Engineer: Which two chains are we working with?

Analyst: The target is a rhamnogalacturonan lyase domain-containing protein from Arthrobacter sp. Leaf234, possibly just one domain of it. Target sequence: MEGDSVTAIHREATEFRPIRITSPNGLDGVTVETALVPYPERATNWQAALVLDGEHGHLITGMPPGKYTLWARITDNPEVIVEDVETITIT
The binder is a nanobody, numbered straight along its chain. Starting sequence: QVQLVQSGGGLVQAGGSLRLSCAASVRTFSRYGFGWYRQAPGKQRELVADIIPVDIANYADSGKGRFTISRDNAKNTVYLQMNRLKPEDTAVYYCHATNVFKGSDKAWGQGTQVTVSS

This is the structural model for those sequences.
């Protein structure tokens, strides 16, 4: 079953999780934020997305074991889009 | 695949300083996290310090306040500055790198001896 391919990350690992962003007018003036929160909580405490090698995303490091949702918030004033991007299991 | 070549090290008197270097052969140095480990004879290899791509450094208690990890993106090189060295710091020091985009892309350096005389 394809459900067995859910991302699993060891708690001692550091891993960058890129998010895919599309905007009708490009990314100029666009604010991208991420939040990694315990499943099934809604995102709080947004942080600016990290940009590594041209990719927006979230750097996962030092998280306790558990199931998490990675959220993205894209603000292209006046538009705001909030989306749960992926589910991540920390082991 | 990343490859690491270490330099620095040697013999130093207690209270002295050394800087270890670890040069990485990669195009995308910014994708890697780095760590320095050490292994004294008869002991397990232990973490000394690490640094993740956003230049956040973490230190083991044994070297906290005396050791500084840093990276120079222009030279693809990671450093460990060791100050106020003690005989207990005598060990072989290893650098380690992991690509945070691809965890299977990782490597150890060849090791360098640090000997601190009393």
């Amino acid at each position: 079953m394809e459900g067995d391919s859910v991302t699993a990350i060891h708690r001692e690992a550091t891993e960058f999780r890129p998010i895919r962003i599309t905007s009708p007018n490009g990314l100029d003036g666009v604010t991208v934020e991420t939040a990694l929160v315990p499943y099934p909580e809604r995102a709080t405490n947004w942080q600016a997305a990290l940009v590594l090698d041209g990719e927006h995303g979230h750097l996962i490091t030092g998280m306790p074991p558990g199931k998490y949702t990675l959220w993205a918030r894209i603000t292209d004033n006046p538009e705001v889009i909030v989306e749960d991007v992926e589910t991540i299991t920390i082991t | 695949q990343v490859q690491l070549v270490q330099s620095g090290g040697g013999l130093v008197q207690a209270g002295g300083s050394l800087r270890l270097s670890c040069a990485a052969s990669v195009r995308t140095f910014s994708r890697y996290g780095f760590g320095w480990y050490r292994q004294a004879p008869g002991k397990q290899r232990e973490l000394v310090a690490d640094i993740i791509p956003v230049d956040i450094a973490n230190y083991a208690d044994s070297g906290k306040g005396r050791f500084t990890i840093s990276r120079d993106n222009a030279k693809n090189t990671v450093y460990l500055q060791m100050n106020r060295l003690k005989p207990e710091d005598t060990a072989v020091y290893y650098c380690h790198a992991t690509n945070v985009f691809k965890g299977s892309d990782k490597a150890w350096g060849q090791g360098t001896q640090v000997t601190v005389s009393s």

Engineer: Where does the binder sit, and how far can I trust what you tell me?

Analyst: The site is a strand-rich face of the target. It mixes nonpolar residues (A8, F16, L50, L52, L59) with charged ones (E15, R17, D53, E55), and T14 and T61 lie in loops beside them. In the starting model, binder R31 in CDR1 forms a salt bridge with target D53. Binder I52, P53 and V54 in CDR2 meet target L59, L52 and L50 respectively, while V100 and F101 in CDR3 lie around target F16. Both the structures and the verdicts on binding are computed, not measured.

Engineer: Step one puts I52F + V54I into CDR2. How does the pair fare against the start?

Analyst: It comes out behind in the prediction, so the start remains the incumbent. I52 had rested against target L59 and V54 against target L50. With both mutations the model no longer places the binder reliably, so new contacts can't be read. Both replacements are nonpolar but larger, and crowding is a possible reason. The two aren't separated here.

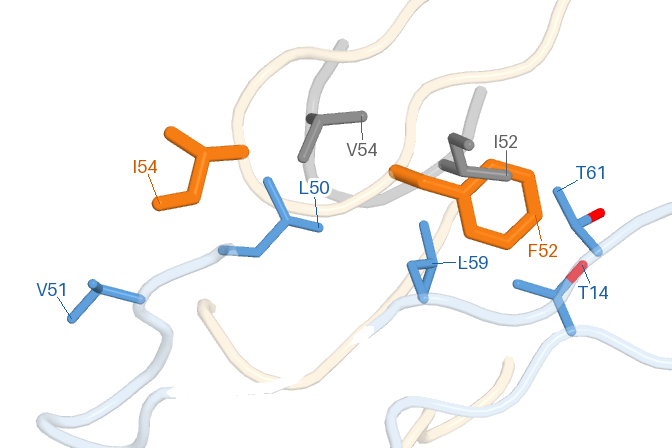
Old side chains are gray, new ones orange and target residues blue in this view of I52F + V54I near target L50 and L59. These views use one predicted model apiece and draw its polar contacts as dashes; a bond that most other predictions lack is treated as absent in the text.

Engineer: From the same incumbent, what about R31Y in CDR1 with V100Q + F101L in CDR3?

Analyst: A large predicted loss; the incumbent stays. R31 had its salt bridge to target D53. V100 touched target T14, F16 and L59, with a backbone H-bond to F16, and F101 lay against target F16, L52 and E55. No dependable placement replaces these. Tyrosine lacks arginine's positive charge and glutamine is polar where valine was nonpolar, so a poorer match is a fair inference, but blame can't be divided among the three.

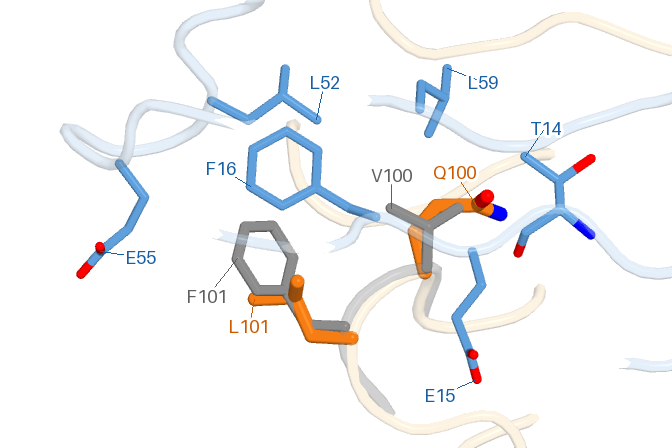
V100Q + F101L, laid onto the earlier design's pose, near target F16, L52 and L59.

Engineer: The next step is a single mutation in CDR3, S104G. What happens?

Analyst: It is expected to be a stronger binder, and it becomes the incumbent. Neither the serine nor the glycine has a steady contact with the target, so the contacts don't explain the gain. As the only mutation, though, it does own the result.

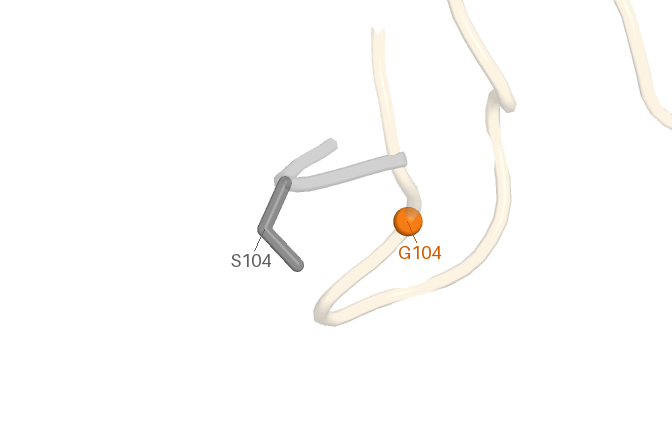
S104G, with the old binder laid onto the new pose; no target residue is close enough to be drawn.

Engineer: Now T28D + R31S in CDR1, with G104T in CDR3?

Analyst: This comes out far behind in the prediction, and the S104G design stays the incumbent. T28 had only grazed target D53, R31 held its salt bridge there, and G104 touched nothing. The new arrangement is too uncertain to read. One inference is charge: the triple removes a positive partner of D53 and adds a negative residue nearby.

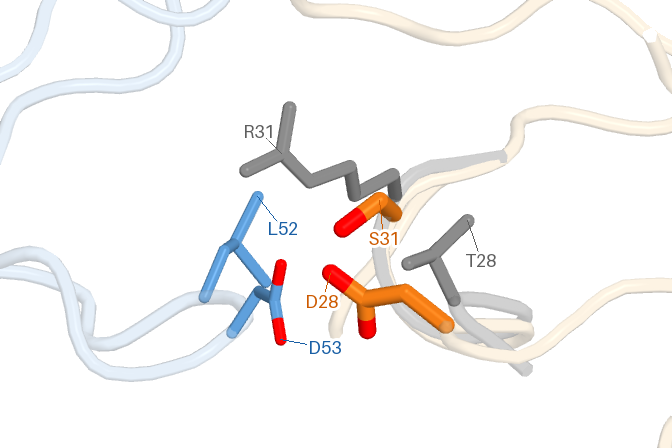
T28D + R31S, laid onto the earlier design's pose, near target L52 and D53.

Engineer: And S30R in CDR1 with K102R + G104S in CDR3?

Analyst: Again a large predicted loss, with no change of incumbent. S30 had brushed target L52 and D53, and K102 had brushed target E15 and R17. The model gives no trustworthy position for either new arginine. G104S undoes the earlier S104G, which may contribute, but the triple doesn't show how much.

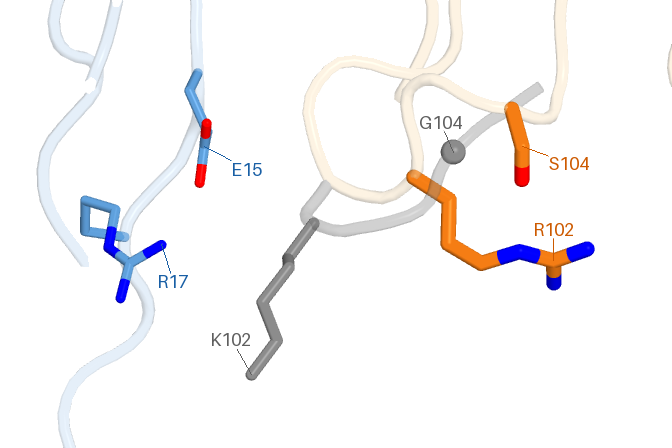
K102R + G104S, laid onto the earlier design's pose, near target E15 and R17.

Engineer: What does I56L in CDR2 do alongside K102R in CDR3?

Analyst: The pair is a predicted gain and becomes the incumbent. Position 56 has no steady target contact before or after. At 102, a light touch on target E15 and R17 becomes a salt bridge with E15 and a side-chain H-bond to the backbone of A8, despite like charge close to R17. The new contacts make R102 the likelier contributor, but the mutations weren't tested apart.

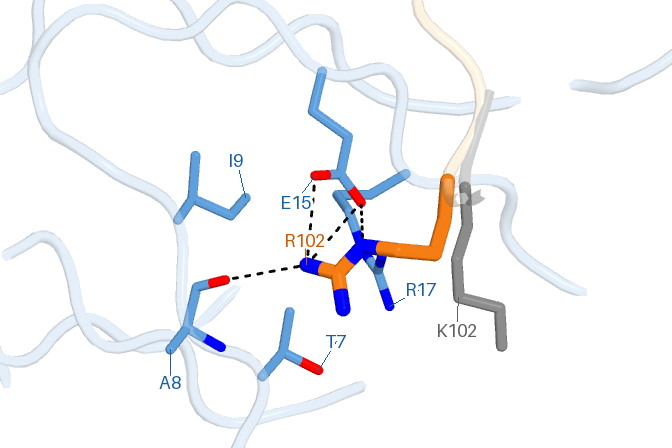
K102R near target A8, E15 and R17.

Engineer: Starting from that design, how does R31T + I52S + R102Y do, one mutation in each CDR?

Analyst: It is expected to be a much weaker binder, so the incumbent holds. At stake were R31's bridge to target D53, I52's contact with target L59, and R102's links to target A8 and E15. None can be confirmed in the new model. Two positive charges facing acidic target residues are gone, which is a plausible reason.

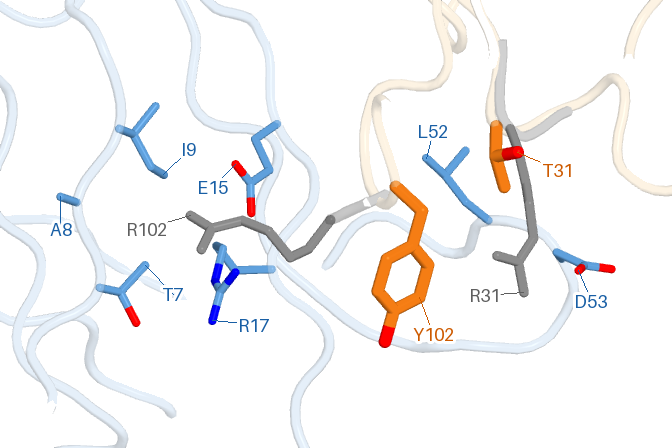
R31T + R102Y, laid onto the earlier design's pose, near target A8, E15 and D53.

Engineer: S30R + P53T, then, in CDR1 and CDR2?

Analyst: Far behind in the prediction; the incumbent is unchanged. S30 had grazed target L52 and D53, and P53 had rested on target L52. The modelled placement is now unreliable. Threonine is more polar than proline, which may suit L52 less well, but S30R could equally be responsible.

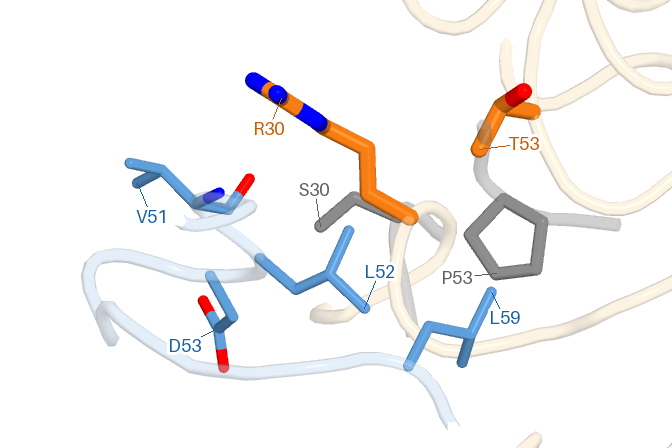
S30R + P53T, laid onto the earlier design's pose, near target L52, D53 and L59.

Engineer: What of three CDR1 mutations together, T28S + S30N + R31H?

Analyst: A large predicted loss, and the incumbent stays. T28 and S30 had only light contact around target D53, whereas R31 had the salt bridge. Histidine is shorter than arginine and usually carries less positive charge, so a weakened link to D53 is a reasonable inference. The model's uncertainty prevents a direct check.

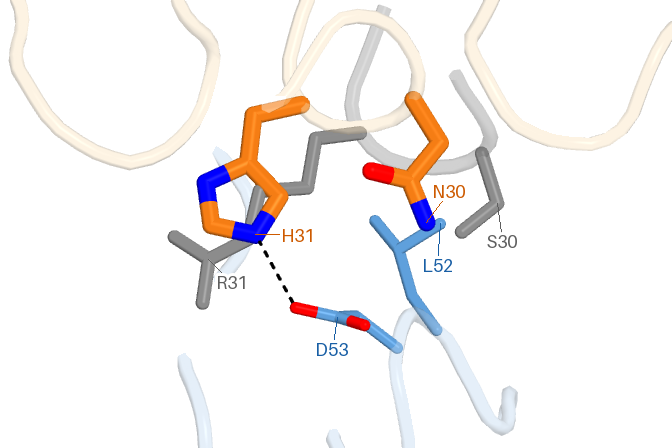
S30N + R31H near target L52 and D53.

Engineer: Next, R31L + I52L + R102P?

Analyst: The prediction puts it far behind, leaving the incumbent in place. R31 and R102 had bridged target D53 and E15, and I52 had lain against target L59. No new contact can be trusted. Leucine and proline are uncharged, so neither can restore a salt bridge, though the triple doesn't say which loss matters.

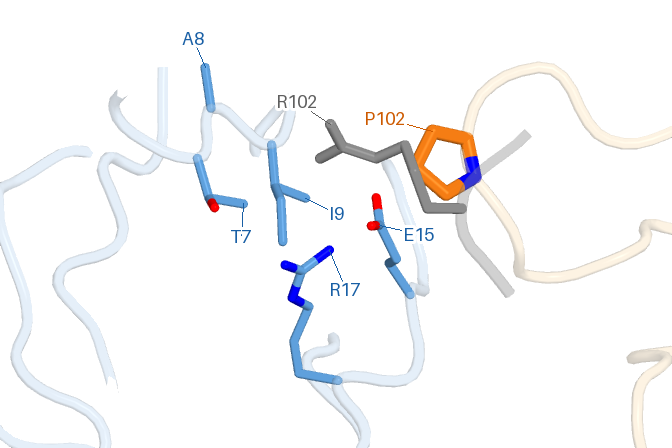
R102P, laid onto the earlier design's pose, near target A8, E15 and R17.

Engineer: Take S30R alone. Does it help or hurt?

Analyst: On this incumbent it is a large predicted loss, so nothing is carried forward. Here the effect belongs to one mutation. Serine had made only slight contact with target L52 and D53, and arginine's position isn't resolved. Its greater size may be hard to fit here; being near acidic D53 evidently isn't enough.

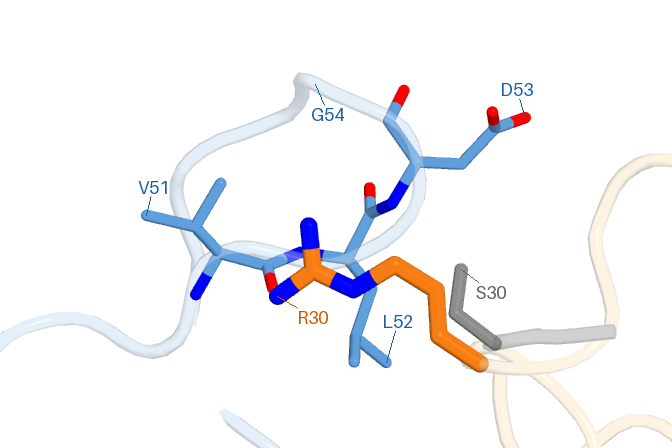
S30R, laid onto the earlier design's pose, near target L52 and D53.

Engineer: And R31S alone?

Analyst: It is expected to be a far weaker binder; the incumbent stands. Arginine's contact and salt bridge with target D53 are the only things directly altered, and serine has no charge with which to replace them. That is the likely reason, although the new pose itself is unclear.

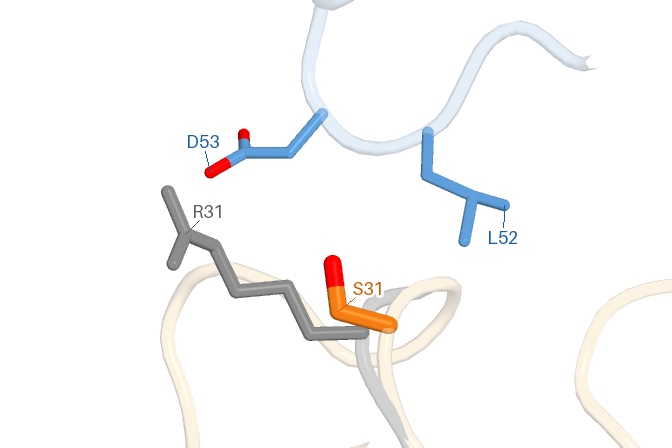
R31S, laid onto the earlier design's pose, near target L52 and D53.

Engineer: The other bridging arginine, then: R102N?

Analyst: Also a large predicted loss, with the same incumbent. R102 had reached target A8 and E15. Asparagine is polar but neutral, so it can't form the salt bridge with E15, a possible cause. Its actual placement is not modelled with confidence.

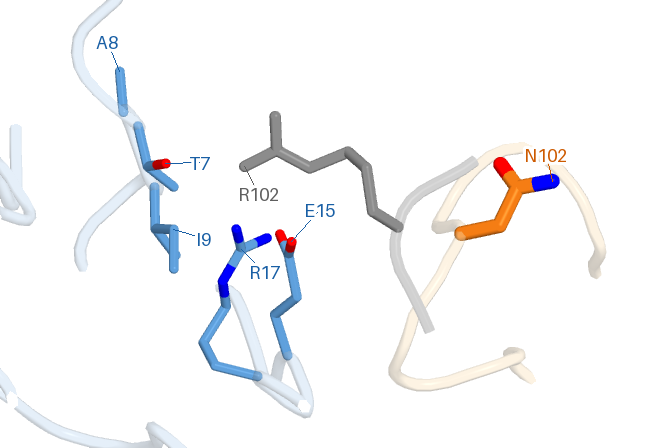
R102N, laid onto the earlier design's pose, near target A8, E15 and R17.

Engineer: How does I52L + R102P compare, with R31 left alone?

Analyst: The prediction calls it level, so the incumbent is kept. L52 moves from target L59 to target T14, and P102 trades the A8 and E15 links for contact with target P18. Losing the E15 bridge is therefore not always costly, and the contacts don't fully show why. Adding R31L to this same pair gave the large loss seen earlier, which singles out R31L as damaging in that setting.

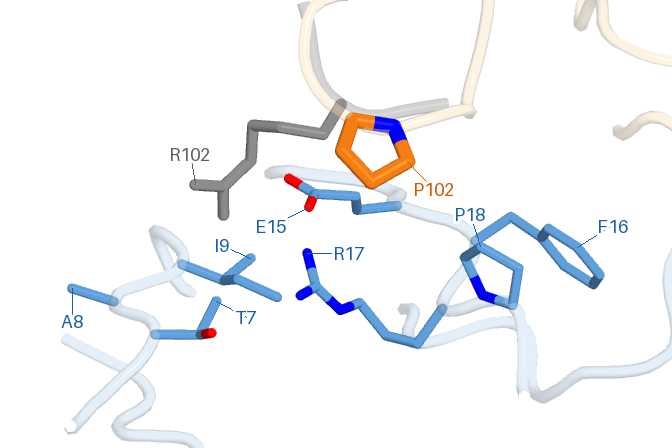
R102P near target E15, R17 and P18.

Engineer: S30R returns, now with G33V in CDR1 and I52T in CDR2. What is the result?

Analyst: A predicted gain, and this triple becomes the incumbent. R30 only skims target L52. V33 rests against target T14, which glycine, having no side chain, did not. T52 lightly touches target T14, L59 and T61 in place of I52's firmer hold on L59. Elsewhere, T28 now meets target D53 and V100 meets E15, while P53 loses its firm contact with L52. S30R failed alone, so its partners matter, but their shares are unknown.

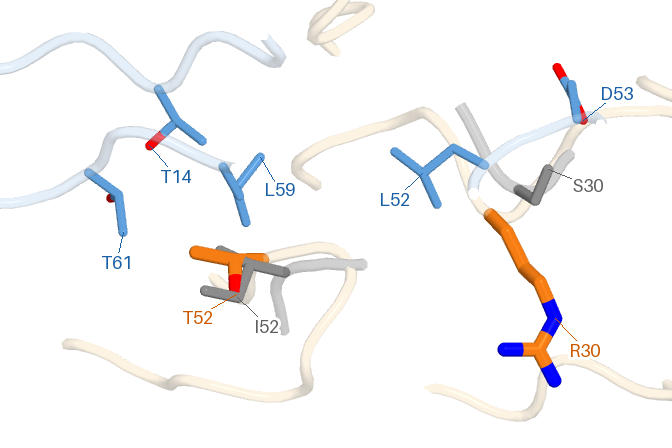
S30R + I52T near target T14, L52 and L59.

Engineer: On top of that, V33L + P53W?

Analyst: This falls far behind in the prediction, and the incumbent remains. V33 had contacted target T14, and P53 had lightly touched target L52 and L59. No reliable pose shows what the larger side chains do. Excess bulk is one inference; which mutation is at fault stays open.

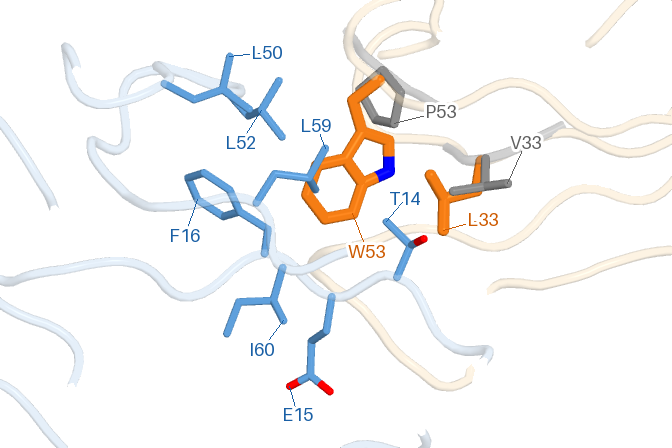
V33L + P53W, laid onto the earlier design's pose, near target T14, L52 and L59.

Engineer: So which design is the overall best?

Analyst: The one carrying S30R, G33V, I52T, I56L, K102R and S104G. It is predicted to bind far better than the start, with moderate confidence in its interface. Final sequence: QVQLVQSGGGLVQAGGSLRLSCAASVRTFRRYVFGWYRQAPGKQRELVADITPVDLANYADSGKGRFTISRDNAKNTVYLQMNRLKPEDTAVYYCHATNVFRGGDKAWGQGTQVTVSS

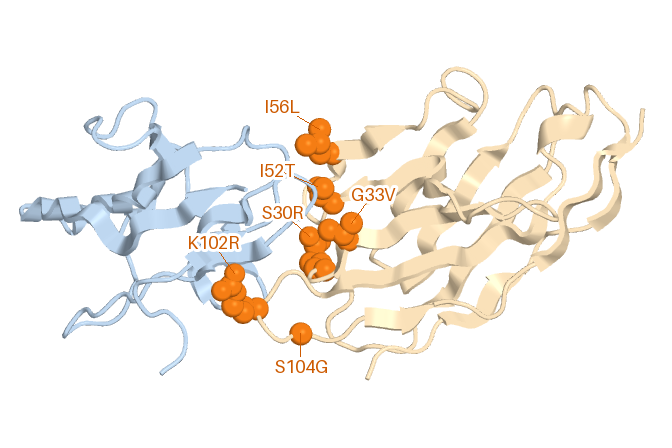
The whole final complex, with the target pale blue, the binder pale orange and the side chains that differ from the start as orange spheres.

Engineer: What does this target want from a binder?

Analyst: The predictions most clearly favor keeping arginine at 31, opposite target D53. Every replacement came with a large predicted loss, and serine did so alone. At 102, arginine suits target E15 and A8, and asparagine alone is predicted to hurt; proline was tolerated beside I52L, so the rule isn't absolute.

Around target T14, F16, L50, L52 and L59, the model relies on nonpolar side chains at V33, V54, V100 and F101. Keeping them is sensible, though their replacements were tested only in groups. Position 52 is more flexible: leucine and threonine each appeared in a design that held level or gained. Glycine is favored over serine at 104, for reasons the contacts don't reveal.

The predictions advise against removing the charge facing D53, and against adding S30R without its partners G33V + I52T. Be wary, too, of extra bulk at 33 and 53, where the evidence is a single joint step.